# Nanobody edits against a Nostoc tetratricopeptide repeat protein

A glutamate on one of the target's helices met both CDR2 and CDR3 of the starting nanobody. The target was a tetratricopeptide repeat protein from an unclassified Nostoc, possibly just one domain of it. All structures here were computed, so every effect on binding is a prediction, not a measurement.

Target sequence: MAHNNLGNALYGQGKSEQAIAAYQRALQIDPNYAIAHNNLGKALYGQGKLEQVIAAYQRALQIDPNFASAHNNLGNTLYEQGKLEEAIAAYQRTLQIDPNNATAHNNLGLVLHGQGKLEEAIAAYQRTLQIDPNNATAHYNLGNALYEQGKVKEAIAAYQRTLQIDPNYANAHNNLGRVRYNQGKLEEAISAYQRAL

Starting nanobody: QVQLQESGGGLVQAGGSLRLSCKASGITLGIFKTTWYRQAPGKERELVALIYMFGGTNTVDSVKGRFTISRDNVQNTVYLEMNNLKPEDTAVYYCNARNHSRNKDYWGQGTQVTVSS

Structure prediction before any mutation:
């Protein structure tokens, strides 16, 4: 569908209003186009119109209940509304459809992590890394959760894996510095903080 | 301890551009909603733009099309790109970070933006 493809290009340029108009044109031609409803939801999400976003994703799911991306995107939107349990359920539905969805595992991990459910968050990040082992951000997230759990040696290893993948990962350098500072290893802390700059 | 440090403010002519930065330490902005506020002399602090944890953004109507918020999770920094600046944009700009699950707000000390006519 040419209007949907135009919307995707405009969305990629950050032109949310023009992207929305293009997706709406596609839906005038084919109201049962689940992909266009989902893409409309993504563009509306970019504008923070969360109720309209949810309506768009729900339309996509009415047309195609096995649309894994729409379930995941719904989960993100529900989280932003503070509906944490509903967000988790949406990510879990994503994973029922597509068990190897690294994005959904990572998003589930992030929400659980924010709730302080560290064991569950760690498990979700580890599943992300089983699917996508070179995901520097997932290694970094795992390191943070391990450190909060008191597993200092494992956290350091995760930050070091982050830096093996992306040596310029400022947050990983900073967090290694913080760990070294808390250990009383001030020279190592200073070196790490300087690399974070 | 947690710090949000704003930078990039200054004096600029009307029609000009500035880029504000909010760099965090002690928290990871990628798990926070980050909001730029501004406060003009004698006025209440008002929301300008926000970026959600999962990347959705919102800007208020008065700056729509002129201001863009973005986040760099690797650098742990949130930006406010301000284009076509107007004298009414003159204010102290503050960065705020909030996490739904923890109900904690963190504030920066602010950076001055002055737009001359």
């Amino acid at each position: 569908m040419a209007h949907n493809n135009l919307g995707n290009a405009l969305y990629g340029q950050g032109k949310s209003e023009q992207a929305i108009a293009a997706y709406q044109r596609a839906l005038q031609i084919d109201p049962n186009y689940a992909i266009a409803h989902n893409n409309l939801g993504k563009a509306l999400y970019g504008q923070g119109k969360l109720e309209q976003v949810i309506a768009a994703y729900q339309r996509a799911l009415q047309i195609d209940p096995n649309f894994a991306s729409a379930h995941n995107n719904l989960g993100n939107t529900l989280y932003e509304q503070g509906k944490l349990e509903e967000a988790i359920a949406a990510y879990q539905r994503t994973l029922q459809i597509d068990p190897n969805n690294a994005t959904a595992h990572n998003n589930l991990g992030l929400v659980l992590h924010g709730q302080g459910k560290l064991e569950e968050a760690i498990a979700a990040y580890q599943r992300t890394l089983q699917i996508d082992p070179n995901n520097a951000t997932a290694h970094y997230n795992l390191g943070n959760a391990l450190y909060e759990q008191g597993k200092v040696k494992e956290a350091i290893a995760a930050y070091q894996r982050t830096l093996q993948i992306d040596p310029n990962y400022a947050n990983a350098h900073n967090n290694l510095g913080r760990v070294r500072y808390n250990q009383g290893k001030l020279e190592e802390a200073i070196s790490a903080y300087q690399r974070a700059l | 301890q947690v710090q949000l440090q704003e930078s990039g403010g200054g004096l600029v002519q009307a029609g000009g551009s500035l880029r504000l930065s909010c760099k965090a330490s002690g928290i990871t902005l990628g798990i926070f909603k980050t909001t730029w506020y501004r406060q003009a002399p004698g006025k209440e602090r008002e929301l300008v733009a926000l970026i959600y944890m999962f990347g959705g953004t919102n800007t208020v109507d008065s700056v729509k099309g002129r201001f863009t918020i973005s986040r760099d999770n690797v650098q742990n920094t949130v930006y406010l790109e301000m284009n076509n600046l107007k004298p009414e944009d003159t204010a102290v700009y503050y960065c705020n970070a909030r996490n739904h699950s923890r109900n904690k707000d963190y504030w920066g000390q602010g950076t001055q933006v002055t737009v001359s006519s």

Numbering is sequential along each chain, not by an antibody scheme. The glutamate was target E80, approached by binder Y52, M53, F54 and H100. Each step edited the binder and was compared with the parent, the best design up to that point.

Step 1. The I31Y variant was predicted to engage the target more strongly than the parent did, and replaced it. In CDR1, isoleucine had only grazed target Y79 and L110. Tyrosine packed against target L110, H113 and N141 and hydrogen-bonded to N141 and N144. A ring with a polar tip probably suited this partly hydrophobic, partly polar patch.

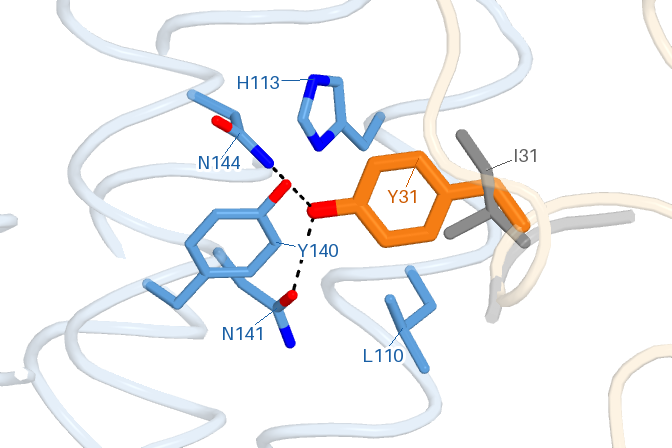
I31Y beside target L110, H113, N141 and N144, with the old side chain gray, the new one orange and target residues blue. Here and below, any dashes link polar atoms that lie close in one sampled model; the text counts only contacts that most of the models share.

Step 2. With F54Y, the binder's predicted hold was far weaker. This CDR2 phenylalanine had rested against target Y45, N76, Y79 and N107, with its backbone bonded to E80. The variant had no reliable pose, suggesting that the site was sensitive even to an added hydroxyl.

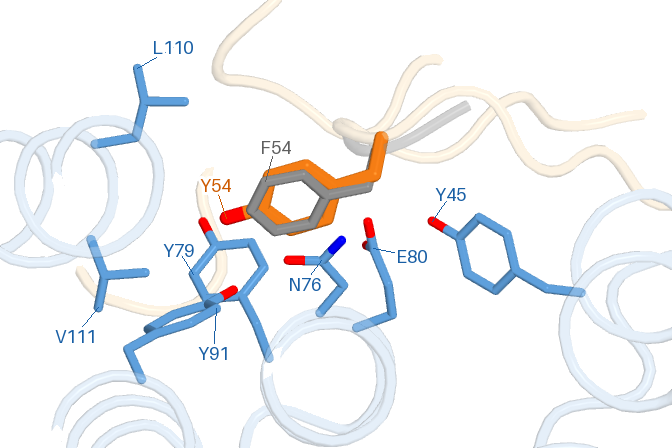
F54Y overlaid on the parent's pose, near target Y45, N76, Y79 and E80.

Step 3. For Y52R+F54P+S101V+R102I, the predicted verdict was a severely impaired binder, with no dependable pose. The edits removed CDR2 rings that had lain against target L50, Y79 and E80, and proline left no backbone NH to donate. In CDR3, they replaced residues contacting target G114 and Q115. No single edit could be blamed.

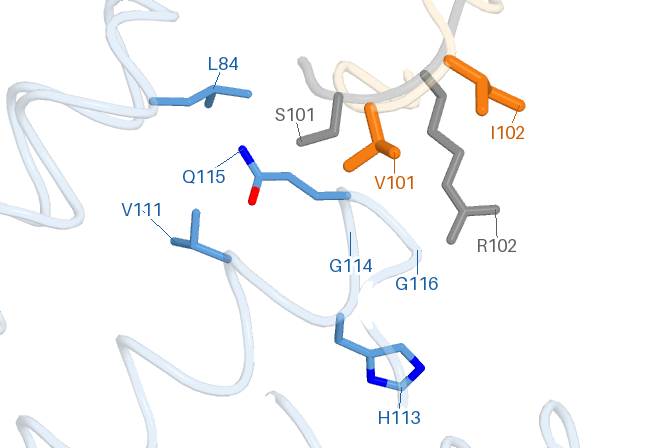
S101V+R102I overlaid on the parent's pose, near target L84, G114 and Q115.

Step 4. The Y52H+F54L+N99Q variant was predicted to engage the target far less strongly, and could not be placed with confidence. Binder N99 had only brushed target Y79 and G114, so shrinking the well-packed CDR2 side chains seemed the likelier cause, though this was not isolated.

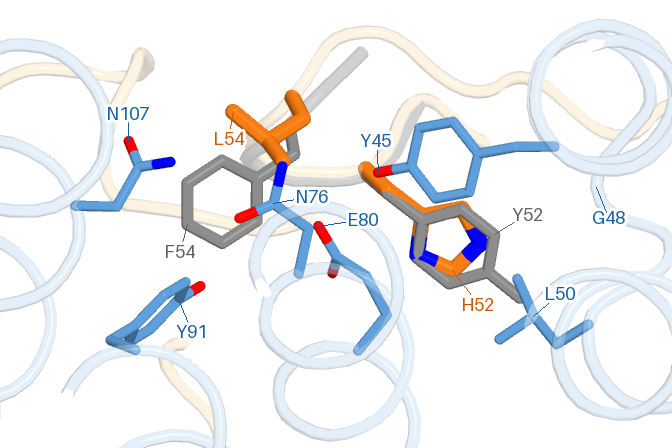
Y52H+F54L overlaid on the parent's pose, near target Y45, L50, N76 and E80.

Step 5. With N58K+N99H+H100Q+S101A, the modelled hold was stronger, and this became the parent. Binder K58 stayed marginal near target Q47, while H99 now packed on target G114. Binder Q100 gave up histidine's packing on target E80 and G82 but kept the contact with Y79 and the bond to E80's backbone. Binder A101 touched target L84 and G114, where serine had touched G114 and Q115. A methyl group plausibly suited the leucine, but the gain belonged to the whole set.

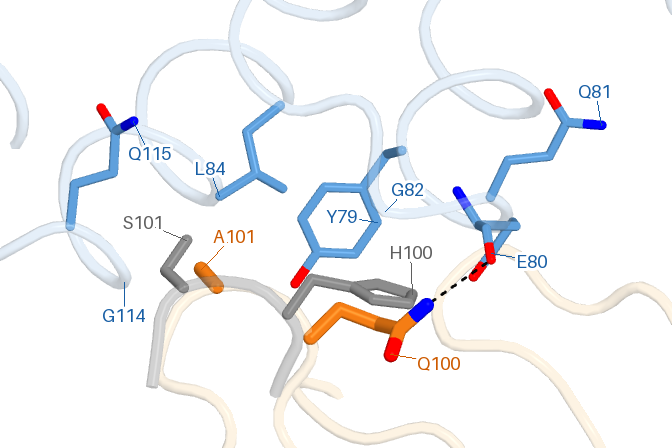
H100Q+S101A beside target Y79, E80, L84 and G114.

Step 6. For F32Y, the predicted verdict was a roughly equivalent binder, and the parent stayed. Neither ring at this CDR1 position made lasting contact with the target.

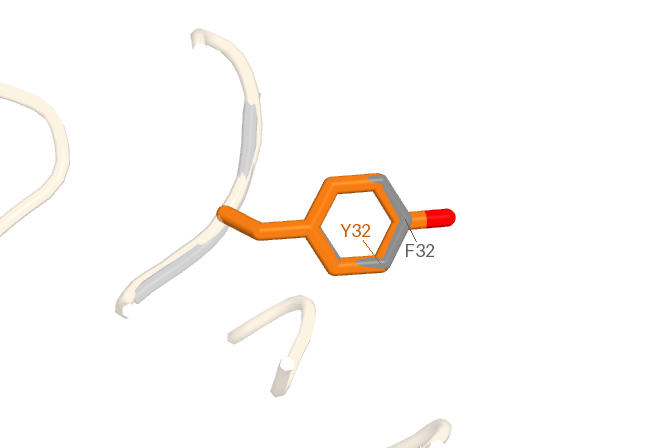
F32Y, with no target residue close enough to draw.

Step 7. The T28M+H99V+Q100D+R102Q variant was predicted to engage the target much less strongly, and lacked a trustworthy pose. It removed the threonine that had hydrogen-bonded to target Y140 and the arginine that had formed a salt bridge with target E148. It also put a negative charge where binder Q100 had bonded to target E80's backbone. Any of these could have contributed.

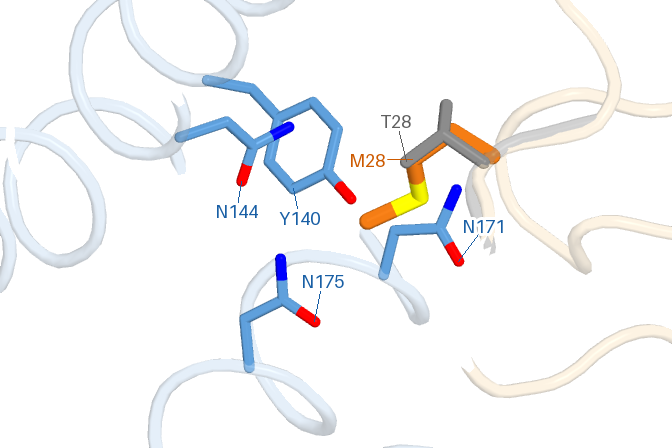
T28M overlaid on the parent's pose, near target Y140, N144 and N171.

Step 8. With G26Y+Y52F+F54Y+R102K, the computed hold was far weaker despite new contacts. Binder Y26 packed on target R178, F52 kept the old packing, and Y54 added hydrogen bonds to target Y91 and N107. However, lysine lost arginine's salt bridge to target E148 and its bonds to the H113 and G114 backbone, and binder V74 left target Y169. Those losses may have mattered, though F54Y alone had already fared badly.

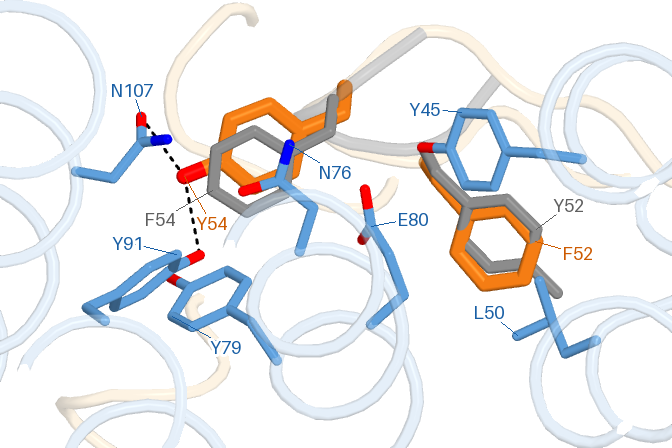
Y52F+F54Y beside target L50, E80, Y91 and N107.

Step 9. For G26V+Y31M+G55A, the predicted verdict was a greatly impaired binder. Methionine still packed on target L110 and H113 but lost tyrosine's bonds to N141 and N144, a plausible cost. Binder A55 lost glycine's backbone bond to target Y45, and V26 remained peripheral. New backbone bonds from binder S25 to target N174 and binder F54 to target Y45 evidently did not compensate.

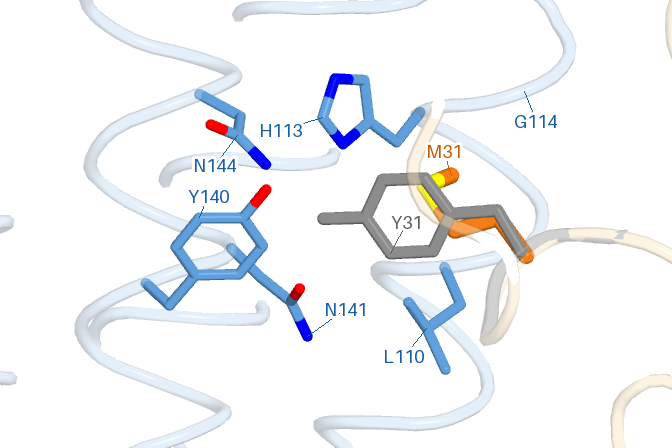
Y31M beside target L110, H113, N141 and N144.

Step 10. The G56Y variant was predicted to engage the target less strongly than the parent did. The new CDR2 ring packed on target Y45, as binder Y52 now did too. But the backbone bonds from binder positions 55 and 56 to that tyrosine disappeared, along with binder F54's packing on target Y45 and E80. Glycine probably let the loop lie close.

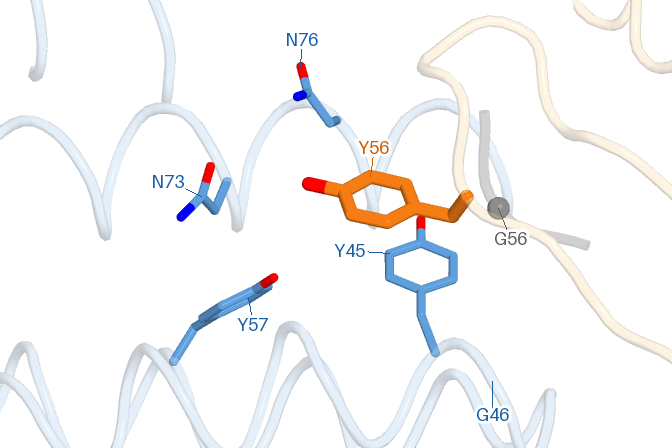
G56Y beside target Y45, G46 and N76.

Step 11. With A101M, the predicted hold was far weaker, and no convincing pose emerged. Alanine had sat against target L84 and G114, where the long methionine probably lacked room.

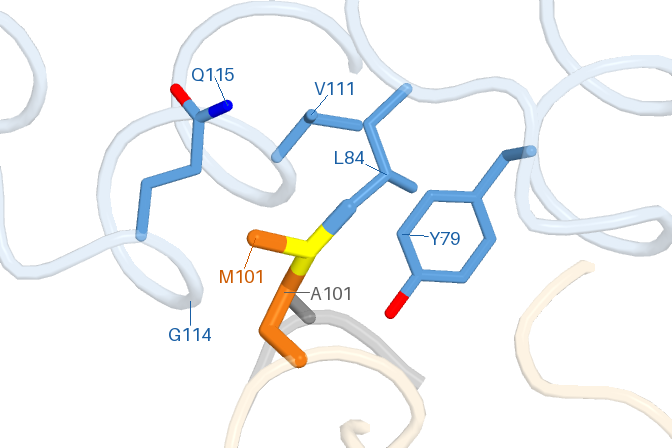
A101M beside target L84, V111, G114 and Q115.

Step 12. For F32Y+R98F+K104L, the computed verdict was an essentially equivalent binder, and the edits were not kept. None of these positions touched the target steadily, before or after. Nearby, binder Q100 gained packing on target G82, while binder A101 and R102 lost theirs on target L84 and G114, respectively.

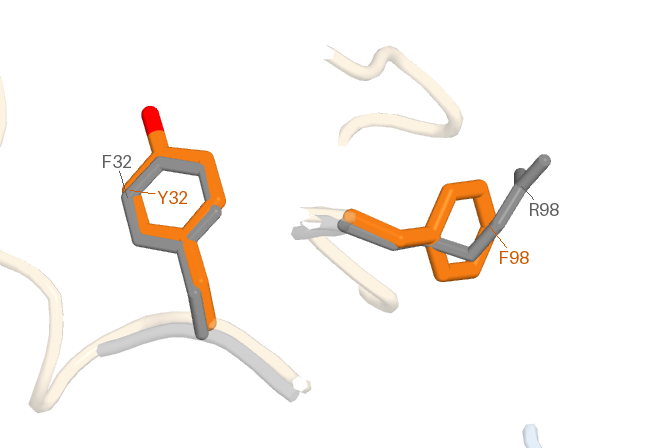
F32Y+R98F, with no target residue near enough to show.

Step 13. The M53D+F54S+G56I+Q100F variant was predicted to engage the target far less strongly, with no credible pose. Binder M53 and F54 had both packed on target Y79, and small polar replacements presumably covered it poorly. Aspartate also brought negative charge near target E80, while positions 56 and 100 gained bulk. These effects could not be separated.

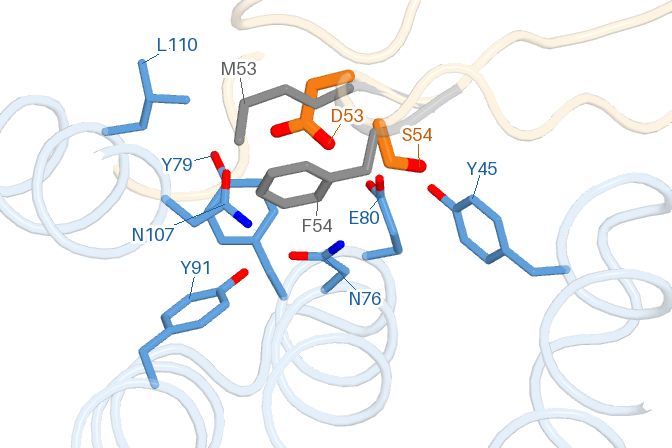
M53D+F54S overlaid on the parent's pose, near target Y79, E80 and L110.

Step 14. With T28I, the modelled hold was much weaker. Isoleucine packed on target Y140 and Y169 but could not make threonine's hydrogen bond to Y140. Binder framework residues V74 and N76 also lost their packing on target Y169 and N171. The small hydroxyl-bearing side chain apparently helped seat this end of the interface.

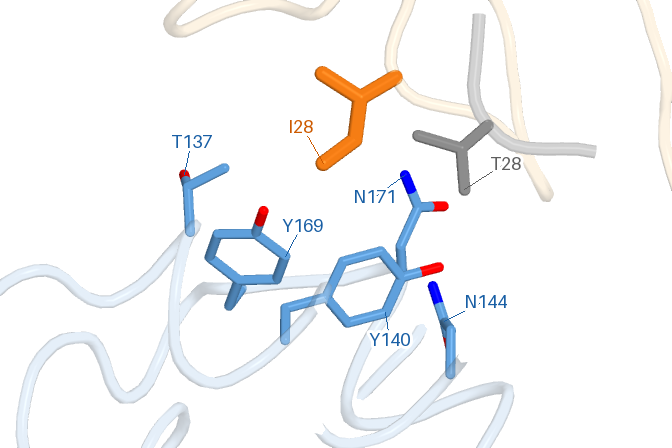
T28I beside target Y140, Y169 and N171.

Step 15. For G26L+Y31F+K58T, the predicted verdict was an impaired binder. Binder L26 packed on target R178, and T58 stayed marginal. Binder F31 lay against target L110, Y140 and N141 but lacked the hydroxyl to bond with N141 and N144. That loss was a likely cause, though it was not tested alone.

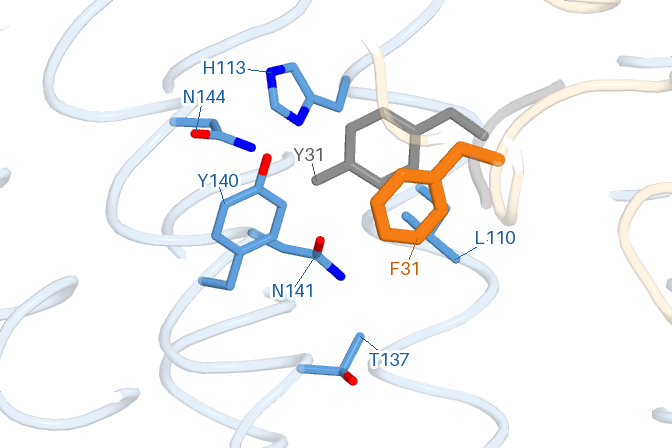
Y31F beside target L110, Y140, N141 and N144.

Step 16. The A101V variant was predicted to engage the target less strongly. Valine kept alanine's contacts and added target Y79 and Q115, while binder Q100 gained a bond to target Y79's backbone and packing on G82. The contacts did not explain the drop, but the result with methionine also suggested a preference for a small residue.

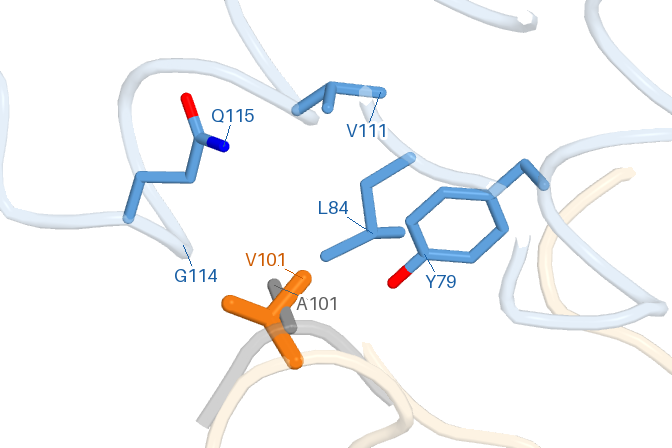
A101V beside target Y79, L84, G114 and Q115.

Step 17. With F54I+G55F+T57N+A101V, the predicted hold was far weaker, and the pose was uncertain. The edits replaced binder F54's ring, a glycine bonded to target Y45, and a threonine bonded to the backbone of target G46 and G48. Only A101V was known to be unfavorable by itself.

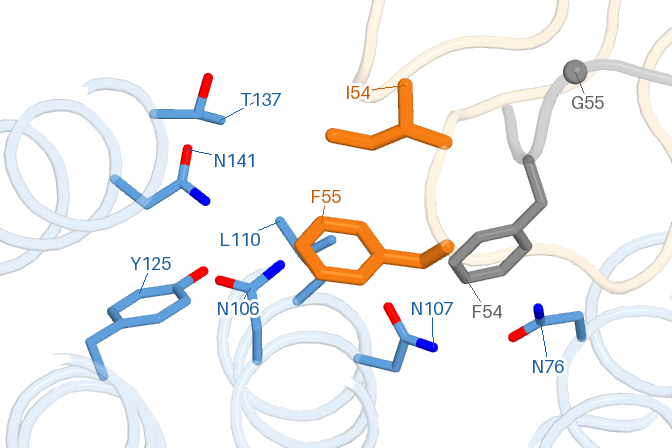
F54I+G55F overlaid on the parent's pose, near target N76, N107 and L110.

Step 18. For F32Y+R98F+N103K, the predicted verdict was an improved binder, and it became the parent. Binder Y32 and F98 made no steady target contact, K103 only skimmed target G82, and binder R102 lost its bond to target H113's backbone. The contacts did not account for the gain. Comparison with step 12 pointed to N103K, but that variant also carried K104L.

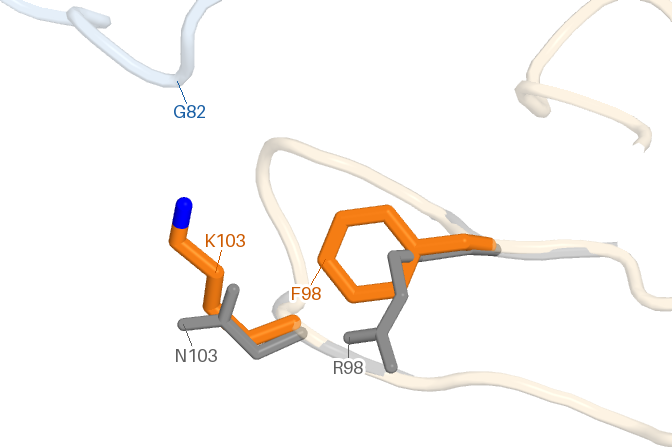
R98F+N103K, shown with target G82.

The best design came from step 18 and carried I31Y+F32Y+N58K+R98F+N99H+H100Q+S101A+N103K. It was predicted to bind far better than the start, with a confidently modelled interface.

Final nanobody: QVQLQESGGGLVQAGGSLRLSCKASGITLGYYKTTWYRQAPGKERELVALIYMFGGTKTVDSVKGRFTISRDNVQNTVYLEMNNLKPEDTAVYYCNAFHQARKKDYWGQGTQVTVSS

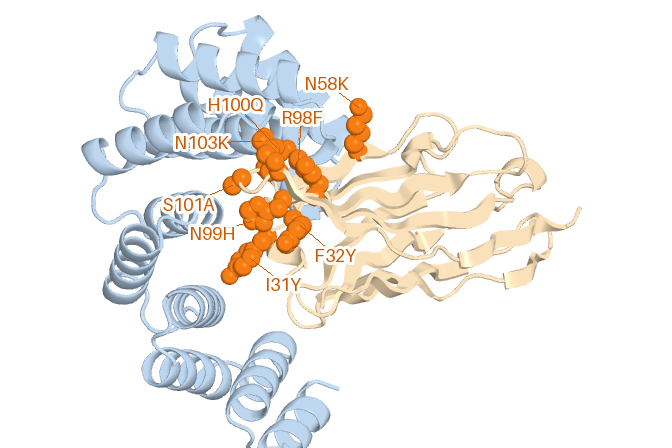
The final complex, with the target pale blue, the binder pale orange and side chains that differ from the start as orange spheres.

Against this target, the predictions favored a hydrophobic CDR2 tip, with binder Y52, M53 and F54 gathered around target Y79 and E80. Every variant that replaced F54 fared far worse. Next to it, binder G55, G56 and T57 supplied backbone bonds to target Y45, G46 and G48, and glycine was preferred to tyrosine at 56.

In CDR1, the predictions favored hydroxyl groups: a small threonine at 28 for target Y140, and a tyrosine at 31 that covered target L110 while reaching N141 and N144. In CDR3, the favored design had a polar residue at 100 bonded to target E80's backbone, a small one at 101 against target L84 and G114, and arginine at 102 paired with target E148, though only position 101 was tested alone. Binder framework residues K64, V74 and N76, never edited, met target E17, Y169 and N171.

The predictions disfavored adding bulk at binder positions 56 and 101 or trading hydrogen bonds for hydrophobic packing. Extra contacts alone were a poor guide to predicted binding.